The starting design is a nanobody modelled against an HTH arsR-type domain-containing protein from Actinomycetes. All structures and binding effects here are computed, and none has been tested by experiment.

Target: MTLTRAERIELLQAVADPVRWAVLEELADTTKCVCDIRKRVPVPANLLSYHLKVLRDTGLVTATRRGRWIDYALADDARRLMHAALPGGPAEGPA

Starting nanobody: QVQLQESGGGLVQAGGSLRLSCAASGNTSIFFSMGWYRQAPGKEREFVAAILLSGTTEYADSVKGRFTISRDNAKNTVYLQMNSLKPEDTAVYYCASRLQGYWGQGTQVTVSS

Computed backbone of the complex, before any changes:
Amino acid sequence: MTLTRAERIELLQAVADPVRWAVLEELADTTKCVCDIRKRVPVPANLLSYHLKVLRDTGLVTATRRGRWIDYALADDARRLMHAALPGGPAEGPA
Amino acid sequence: QVQLQESGGGLVQAGGSLRLSCAASGNTSIFFSMGWYRQAPGKEREFVAAILLSGTTEYADSVKGRFTISRDNAKNTVYLQMNSLKPEDTAVYYCASRLQGYWGQGTQVTVSS
Repeated sequence: MTLTRAERIELLQAVADPVRWAVLEELADTTKCVCDIRKRVPVPANLLSYHLKVLRDTGLVTATRRGRWIDYALADDARRLMHAALPGGPAEGPA
Repeated sequence: QVQLQESGGGLVQAGGSLRLSCAASGNTSIFFSMGWYRQAPGKEREFVAAILLSGTTEYADSVKGRFTISRDNAKNTVYLQMNSLKPEDTAVYYCASRLQGYWGQGTQVTVSS
């Protein structure tokens, strides 16, 4: 599926934030719960929850419930989507 | 498991209107980009419209000015208002989550002359 210009811009806006960038780095190679993310991204829990929702809503991260815990991971397509969002990405579909 | 369910298709006279709905279930998140596609018999599936979480919309040239995509995030539902329908709009219409690649089963729209 080819990204539109608006999709590309809004995906890049989601990535271009210091907290969200750090979260994506923490999830690059492994699944983590909120507590493990906070060990390396030391922001208040409500702020982290906000940023995780932004990333989840873009489809760059997934959330899976494991009992009382929520595990976060990069979506399988996250790297491909981020590369496709850059200017000069794959052939464009309709506007 | 995420499921997308279309509804609102049917038979309508040329010049008429229909409103399609697409309800998402099994997902606690709202999808960033939702779209409508259509496939007429013997043709490839083609893009119709897309709407982003921000409200930004995109349309195929063939439907601009006649179709309007909208979304209700509280209901996790996307709509396609189809006005001034033409026989060439006859197709199975599919809802999709554009970034995740989930598809509905489709709803038939038939526009008689």

Numbering runs sequentially along each chain, with no antibody scheme. The binder sits against the target's N-terminus and the helices carrying Glu7, Glu10 and Asp57. In CDR1, Phe32 packs on these helices and Ser33 hydrogen-bonds to target Glu7. CDR2 meets target Glu10, while in CDR3, Arg98 pairs with target Glu7 and Leu99 rests on target Leu11 and Leu81. Every change below is made in the binder, on the current lead.

Problem: Leu52 packs on target Ala6, Glu7 and Glu10, and Glu58 grazes target Thr4. Estimate the effect on binding of glutamate in place of Leu52 and methionine in place of Glu58.

Solution: They likely impair it. No reliable pose emerges. A new negative charge beside two target glutamates is a plausible cause, though the changes are not tested separately.

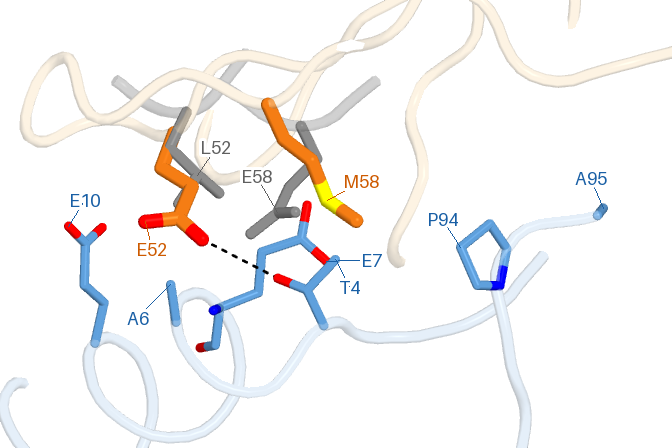
Glutamate at 52 and methionine at 58 near target Thr4, Ala6, Glu7 and Glu10, with old side chains gray, new ones orange and target residues blue. Here and below, any dashes link polar atoms that lie close in one sampled model; only those that persist from model to model count as bonds in the text.

Problem: Ser97 in CDR3 only brushes target Met1. Should I prioritize aspartate in place of Ser97?

Solution: There is no particular reason to, as predicted binding is about the same. The aspartate makes no lasting contact, and the lead keeps its serine.

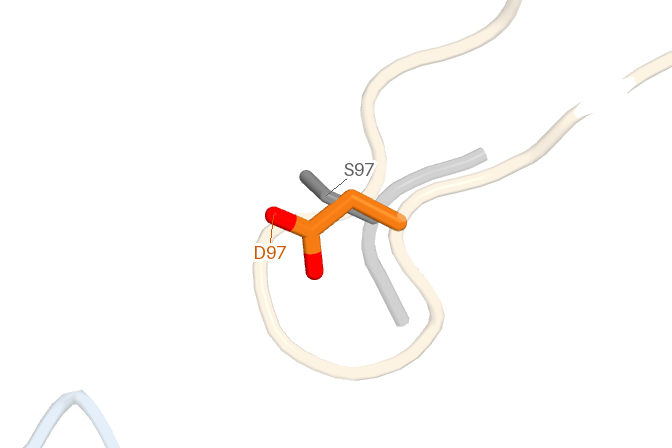
Aspartate at 97, with no target residue close enough to draw.

Problem: Besides its salt bridge, Arg98 packs on target Met1 and hydrogen-bonds to the backbone of target Thr2. Does lysine in place of Arg98, with aspartate in place of the peripheral Glu58, reduce predicted binding?

Solution: Yes, and the pose becomes uncertain. Lysine keeps the charge, but may be unable to reach several partners at once as arginine's broad guanidinium group does.

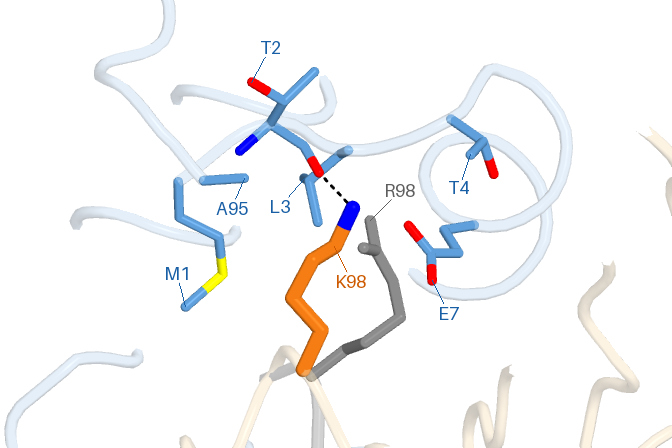
Lysine at 98 near target Met1, Thr2 and Glu7.

Problem: Phe31 skims target Asp57, and Leu53 packs on it. What do arginine in place of Phe31 and histidine in place of Leu53 do to binding?

Solution: They are predicted to weaken it. The model finds no convincing pose, so offering a positive charge near an aspartate appears insufficient in this pair.

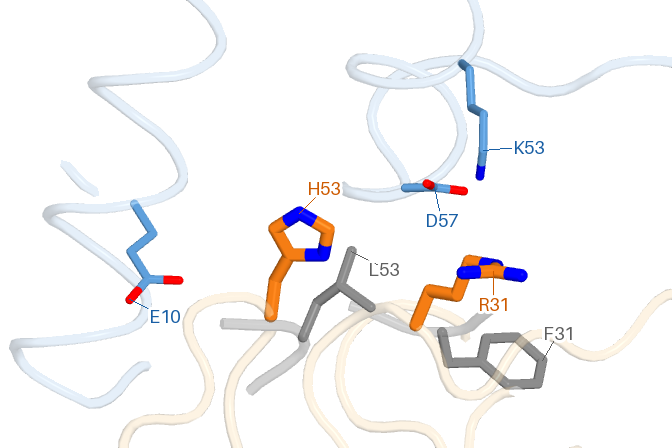
Arginine at 31 and histidine at 53, laid onto the earlier pose near target Glu10, Lys53 and Asp57.

Problem: Phe32 packs on target Glu7, Glu10 and Thr58 and shares a backbone hydrogen bond with target Asp57, while Ser33 bonds to target Glu7. Do proline in place of Phe32 and tyrosine in place of Ser33 weaken or strengthen the association?

Solution: They are expected to weaken it, and placement is unresolved. Proline lacks both the aromatic ring and a backbone NH, and tyrosine may crowd the serine's spot.

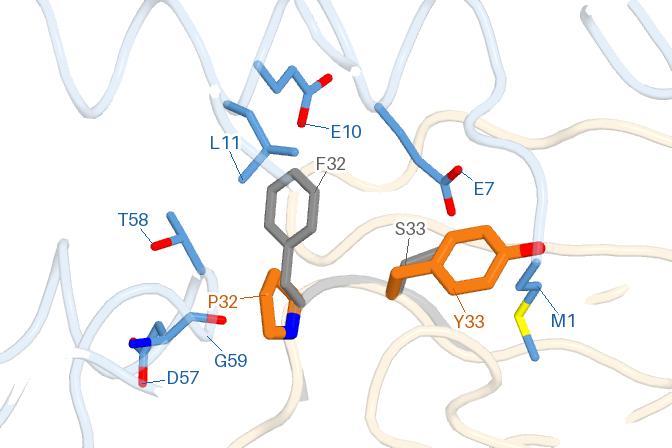
Proline at 32 and tyrosine at 33, laid onto the earlier pose near target Glu7, Glu10, Asp57 and Thr58.

Problem: Thr56 hydrogen-bonds to target Glu10, and Arg98 bridges to target Glu7. Estimate the effect on binding of leucine in place of Thr56 and lysine in place of Arg98.

Solution: They likely impair it, with no dependable pose. Leucine has no hydroxyl to offer. Both lysine variants fall behind, which casts suspicion on that change without isolating it.

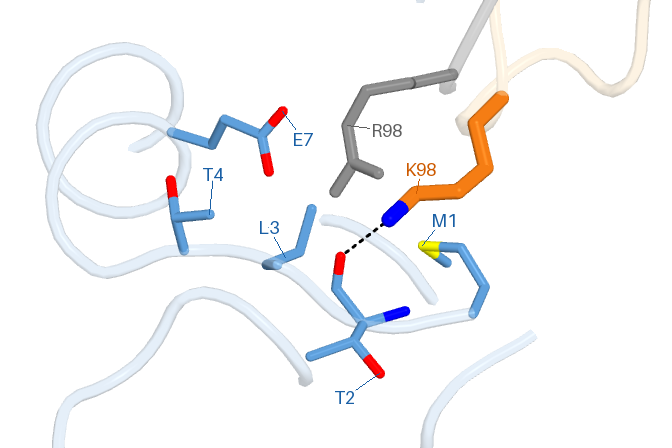
Lysine at 98 beside target Met1 through Thr4 and Glu7.

Problem: Phe31 lies at the edge of target Asp57, and Ser54 hydrogen-bonds to target Glu10. Should I prioritize leucine in place of Phe31 with glycine in place of Ser54?

Solution: No, predicted binding falls. The binder has no clear position, perhaps because glycine removes a hydroxyl and loosens CDR2.

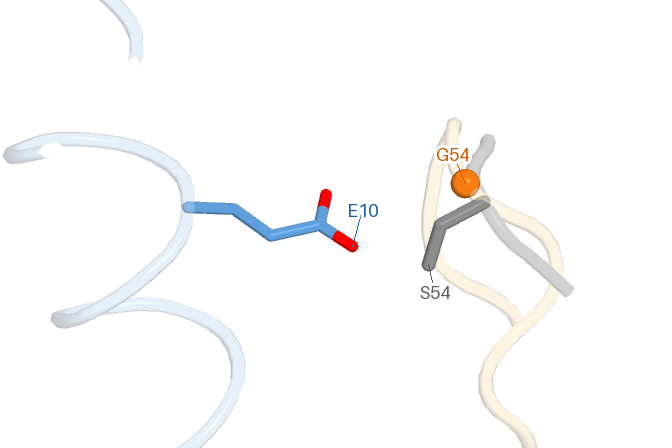
Glycine at 54 near target Glu10.

Problem: Does tyrosine in place of Phe31, which hardly meets target Asp57, reduce predicted binding?

Solution: No, it increases it, and this variant becomes the current lead. Tyr31 has no steady target contact, and Phe32 stops packing on target Glu7, so the contacts do not explain the gain.

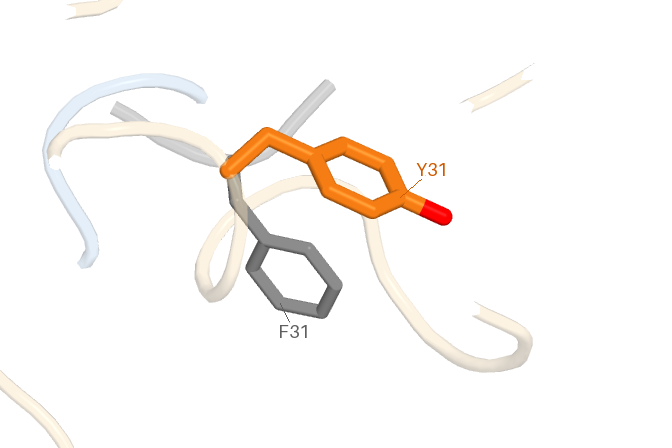
Tyrosine at 31, with no target residue within drawing range.

Problem: Leu53 rests on target Asp57, and Ala96 grazes target Met1. What do isoleucine in place of Leu53 and valine in place of Ala96 do to binding?

Solution: On this lead, they are predicted to weaken it. Both are modest hydrophobic changes, and without a trustworthy pose the cause is unclear.

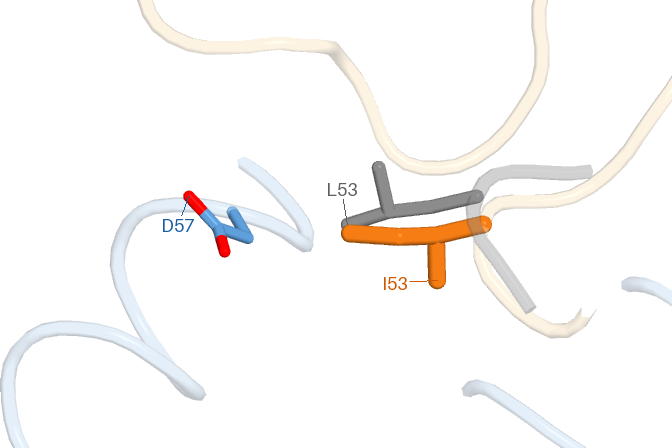
Isoleucine at 53 near target Asp57.

Problem: Leu52 lies against target Ala6, Glu7 and Glu10, and Leu53 against target Asp57. Do phenylalanine in place of Leu52 and glutamine in place of Leu53 weaken or strengthen the association?

Solution: They weaken it greatly in the prediction, leaving no settled pose. The ring may be too bulky against the helix, and the polar glutamine may pack less well.

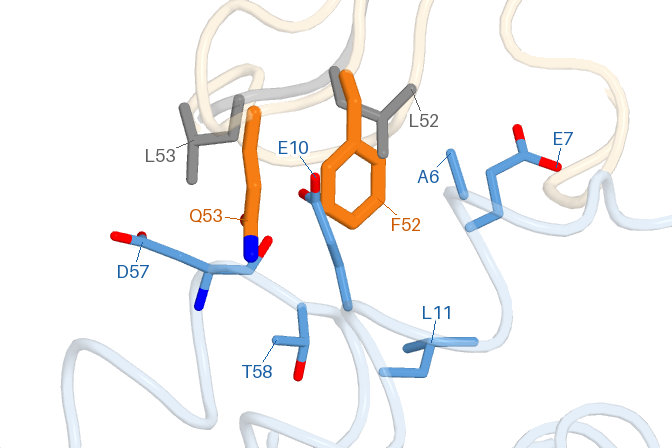
Phenylalanine at 52 and glutamine at 53, laid onto the earlier pose near target Ala6, Glu7, Glu10 and Asp57.

Problem: Leu53 contacts target Asp57, while Gln100 in CDR3 has no steady partner. Estimate the effect on binding of isoleucine in place of Leu53 and arginine in place of Gln100.

Solution: They likely impair it severely. The pose is too uncertain to blame either change.

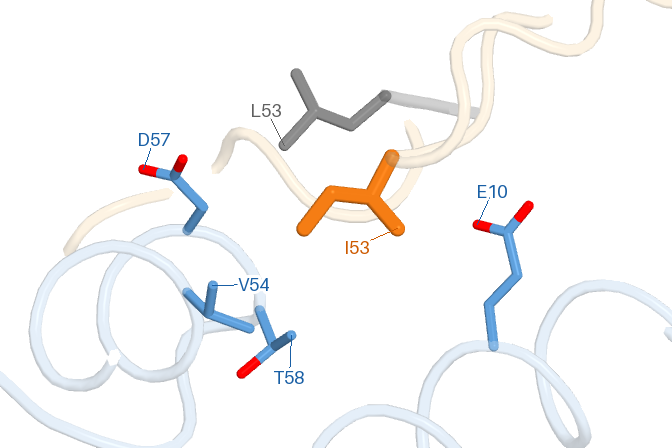
Isoleucine at 53 near target Glu10, Val54, Asp57 and Thr58.

Problem: Ile30 in CDR1 makes no lasting contact, and Leu53 touches target Asp57. Should I prioritize serine in place of Ile30 with phenylalanine in place of Leu53?

Solution: No, computed binding drops. Ser30 stays free, while Phe53 packs on target Glu10, Asp57 and Thr58, and CDR1 gains contacts with target Lys53, Asp57 and Ala63. However, Phe32 loses target Glu10, Leu11 and Thr58. The new ring seems to compete for its patch.

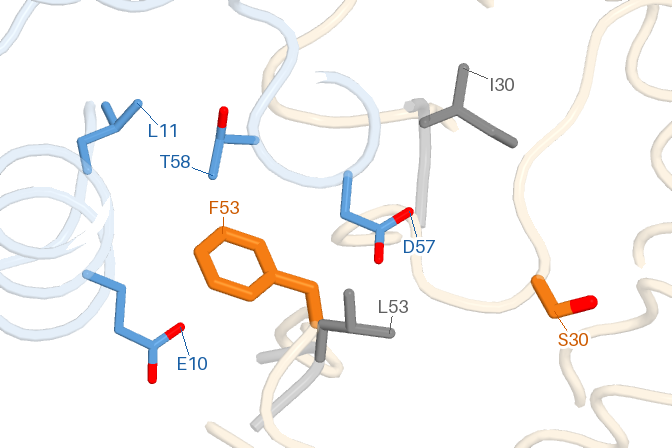
Phenylalanine at 53 and serine at 30, with target Glu10, Leu11, Asp57 and Thr58.

Problem: Neither Ile30 nor Gln100 holds on to the target. Do asparagine in place of Ile30 and arginine in place of Gln100 reduce predicted binding?

Solution: No, they increase it, and both join the current lead. Arg100 forms a salt bridge with target Asp77 and a hydrogen bond to the backbone of target Gly59. Phe32 gains packing on target Glu7 and Asp57, though Leu99 loses target Leu3, Glu7 and Leu11. The new charge pair is an appealing explanation, but arginine also featured in a much poorer variant, and Asn30, despite making no steady contact, may matter.

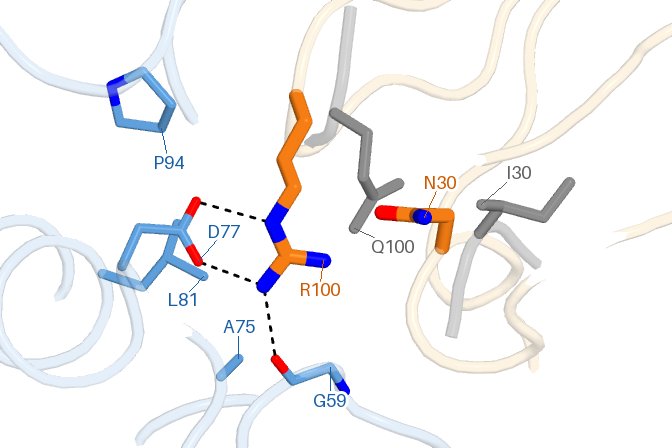
Arginine at 100 and asparagine at 30, with target Gly59, Ala75, Asp77 and Leu81.

Problem: Leu53 packs on target Asp57, and Ser54 bonds to target Glu10. What do proline in place of Leu53 and glycine in place of Ser54 do to binding?

Solution: They are predicted to weaken it sharply, and no credible pose remains. The pair may reshape CDR2, besides removing its serine hydroxyl.

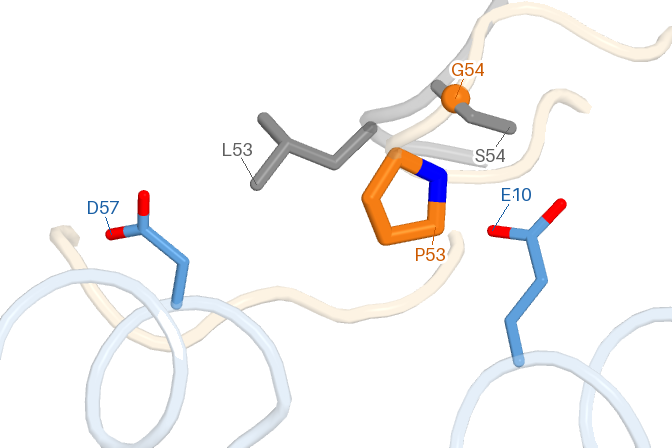
Proline at 53 and glycine at 54, laid onto the earlier pose near target Glu10 and Asp57.

Problem: Ser54 and Thr56 both hydrogen-bond to target Glu10. Do aspartate in place of Ser54 and tyrosine in place of Thr56 weaken or strengthen the association?

Solution: They weaken it in the model, and the binder shifts. Asp54 only brushes target Gln13, Tyr56 packs on target Arg5, Ala6 and Ile9, and Ser33 now bonds to target Glu10. Phe32 loses target Glu7, Leu11 and Thr58. Replacing two small hydrogen-bond donors with an acid and a large ring probably pushes CDR2 off its glutamate.

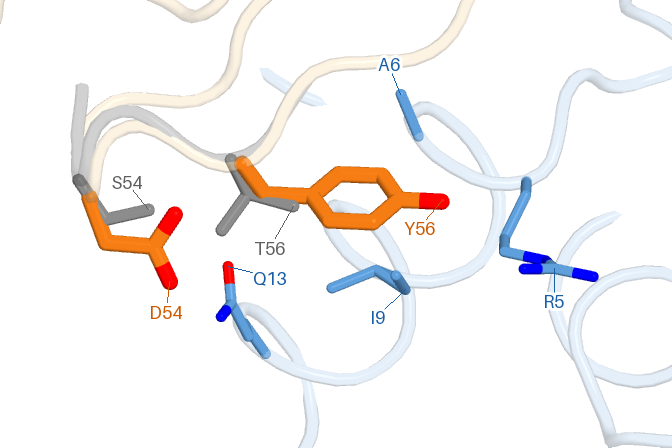
Tyrosine at 56 and aspartate at 54 near target Arg5, Ala6, Ile9 and Gln13, with the old binder laid onto the new pose.

Problem: Leu53 still packs on target Asp57, and Ala96 just reaches target Met1. Estimate the effect on binding of isoleucine in place of Leu53 and valine in place of Ala96, now alongside Asn30 and Arg100.

Solution: They likely improve it, and both are kept. Ile53 maintains the contact with target Asp57, and the larger Val96 packs on target Met1. The same pair fared worse earlier, so its value appears to depend on the surrounding sequence.

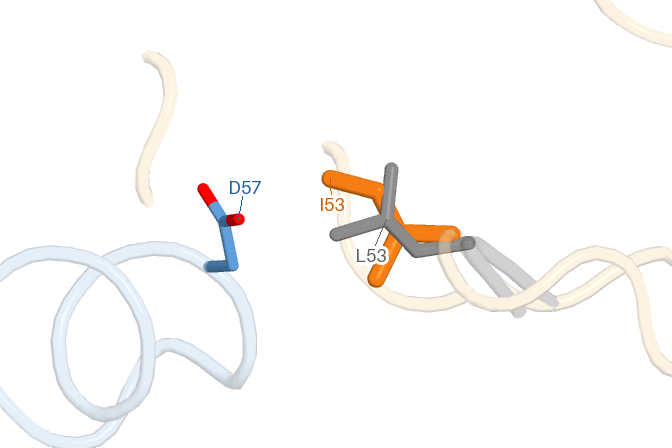
Isoleucine at 53 beside target Asp57.

This last variant is the best overall, carrying Asn30, Tyr31, Ile53, Val96 and Arg100. Its predicted binding is far better than the start's, though confidence in the interface is only moderate.

Final nanobody: QVQLQESGGGLVQAGGSLRLSCAASGNTSNYFSMGWYRQAPGKEREFVAAILISGTTEYADSVKGRFTISRDNAKNTVYLQMNSLKPEDTAVYYCVSRLRGYWGQGTQVTVSS

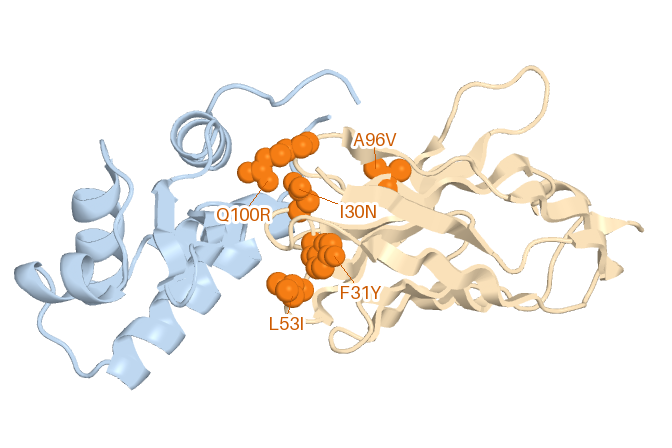
The final complex, with the target pale blue, the binder pale orange and the changed side chains as orange spheres.

The predictions favor a binder that meets this target's acidic residues with hydrogen-bond donors and positive charges: Ser33 and Arg98 for target Glu7, the small hydroxyls of Ser54 and Thr56 for target Glu10, and Arg100 for target Asp77. For packing, they favor Phe32 across both helices, medium aliphatic side chains at binder positions 52 and 53, Leu99 on target Leu81, and Val96, Tyr37 and Trp103 around target Met1. Tyrosine is preferred at binder position 31 for reasons the contacts do not reveal.

They discourage acids facing target Glu10, large rings, proline or glycine in the contacting part of CDR2, lysine at binder position 98, and changes that dislodge Phe32. Most of this evidence comes from paired changes, and a pair that disappoints on one lead may be worth revisiting on another.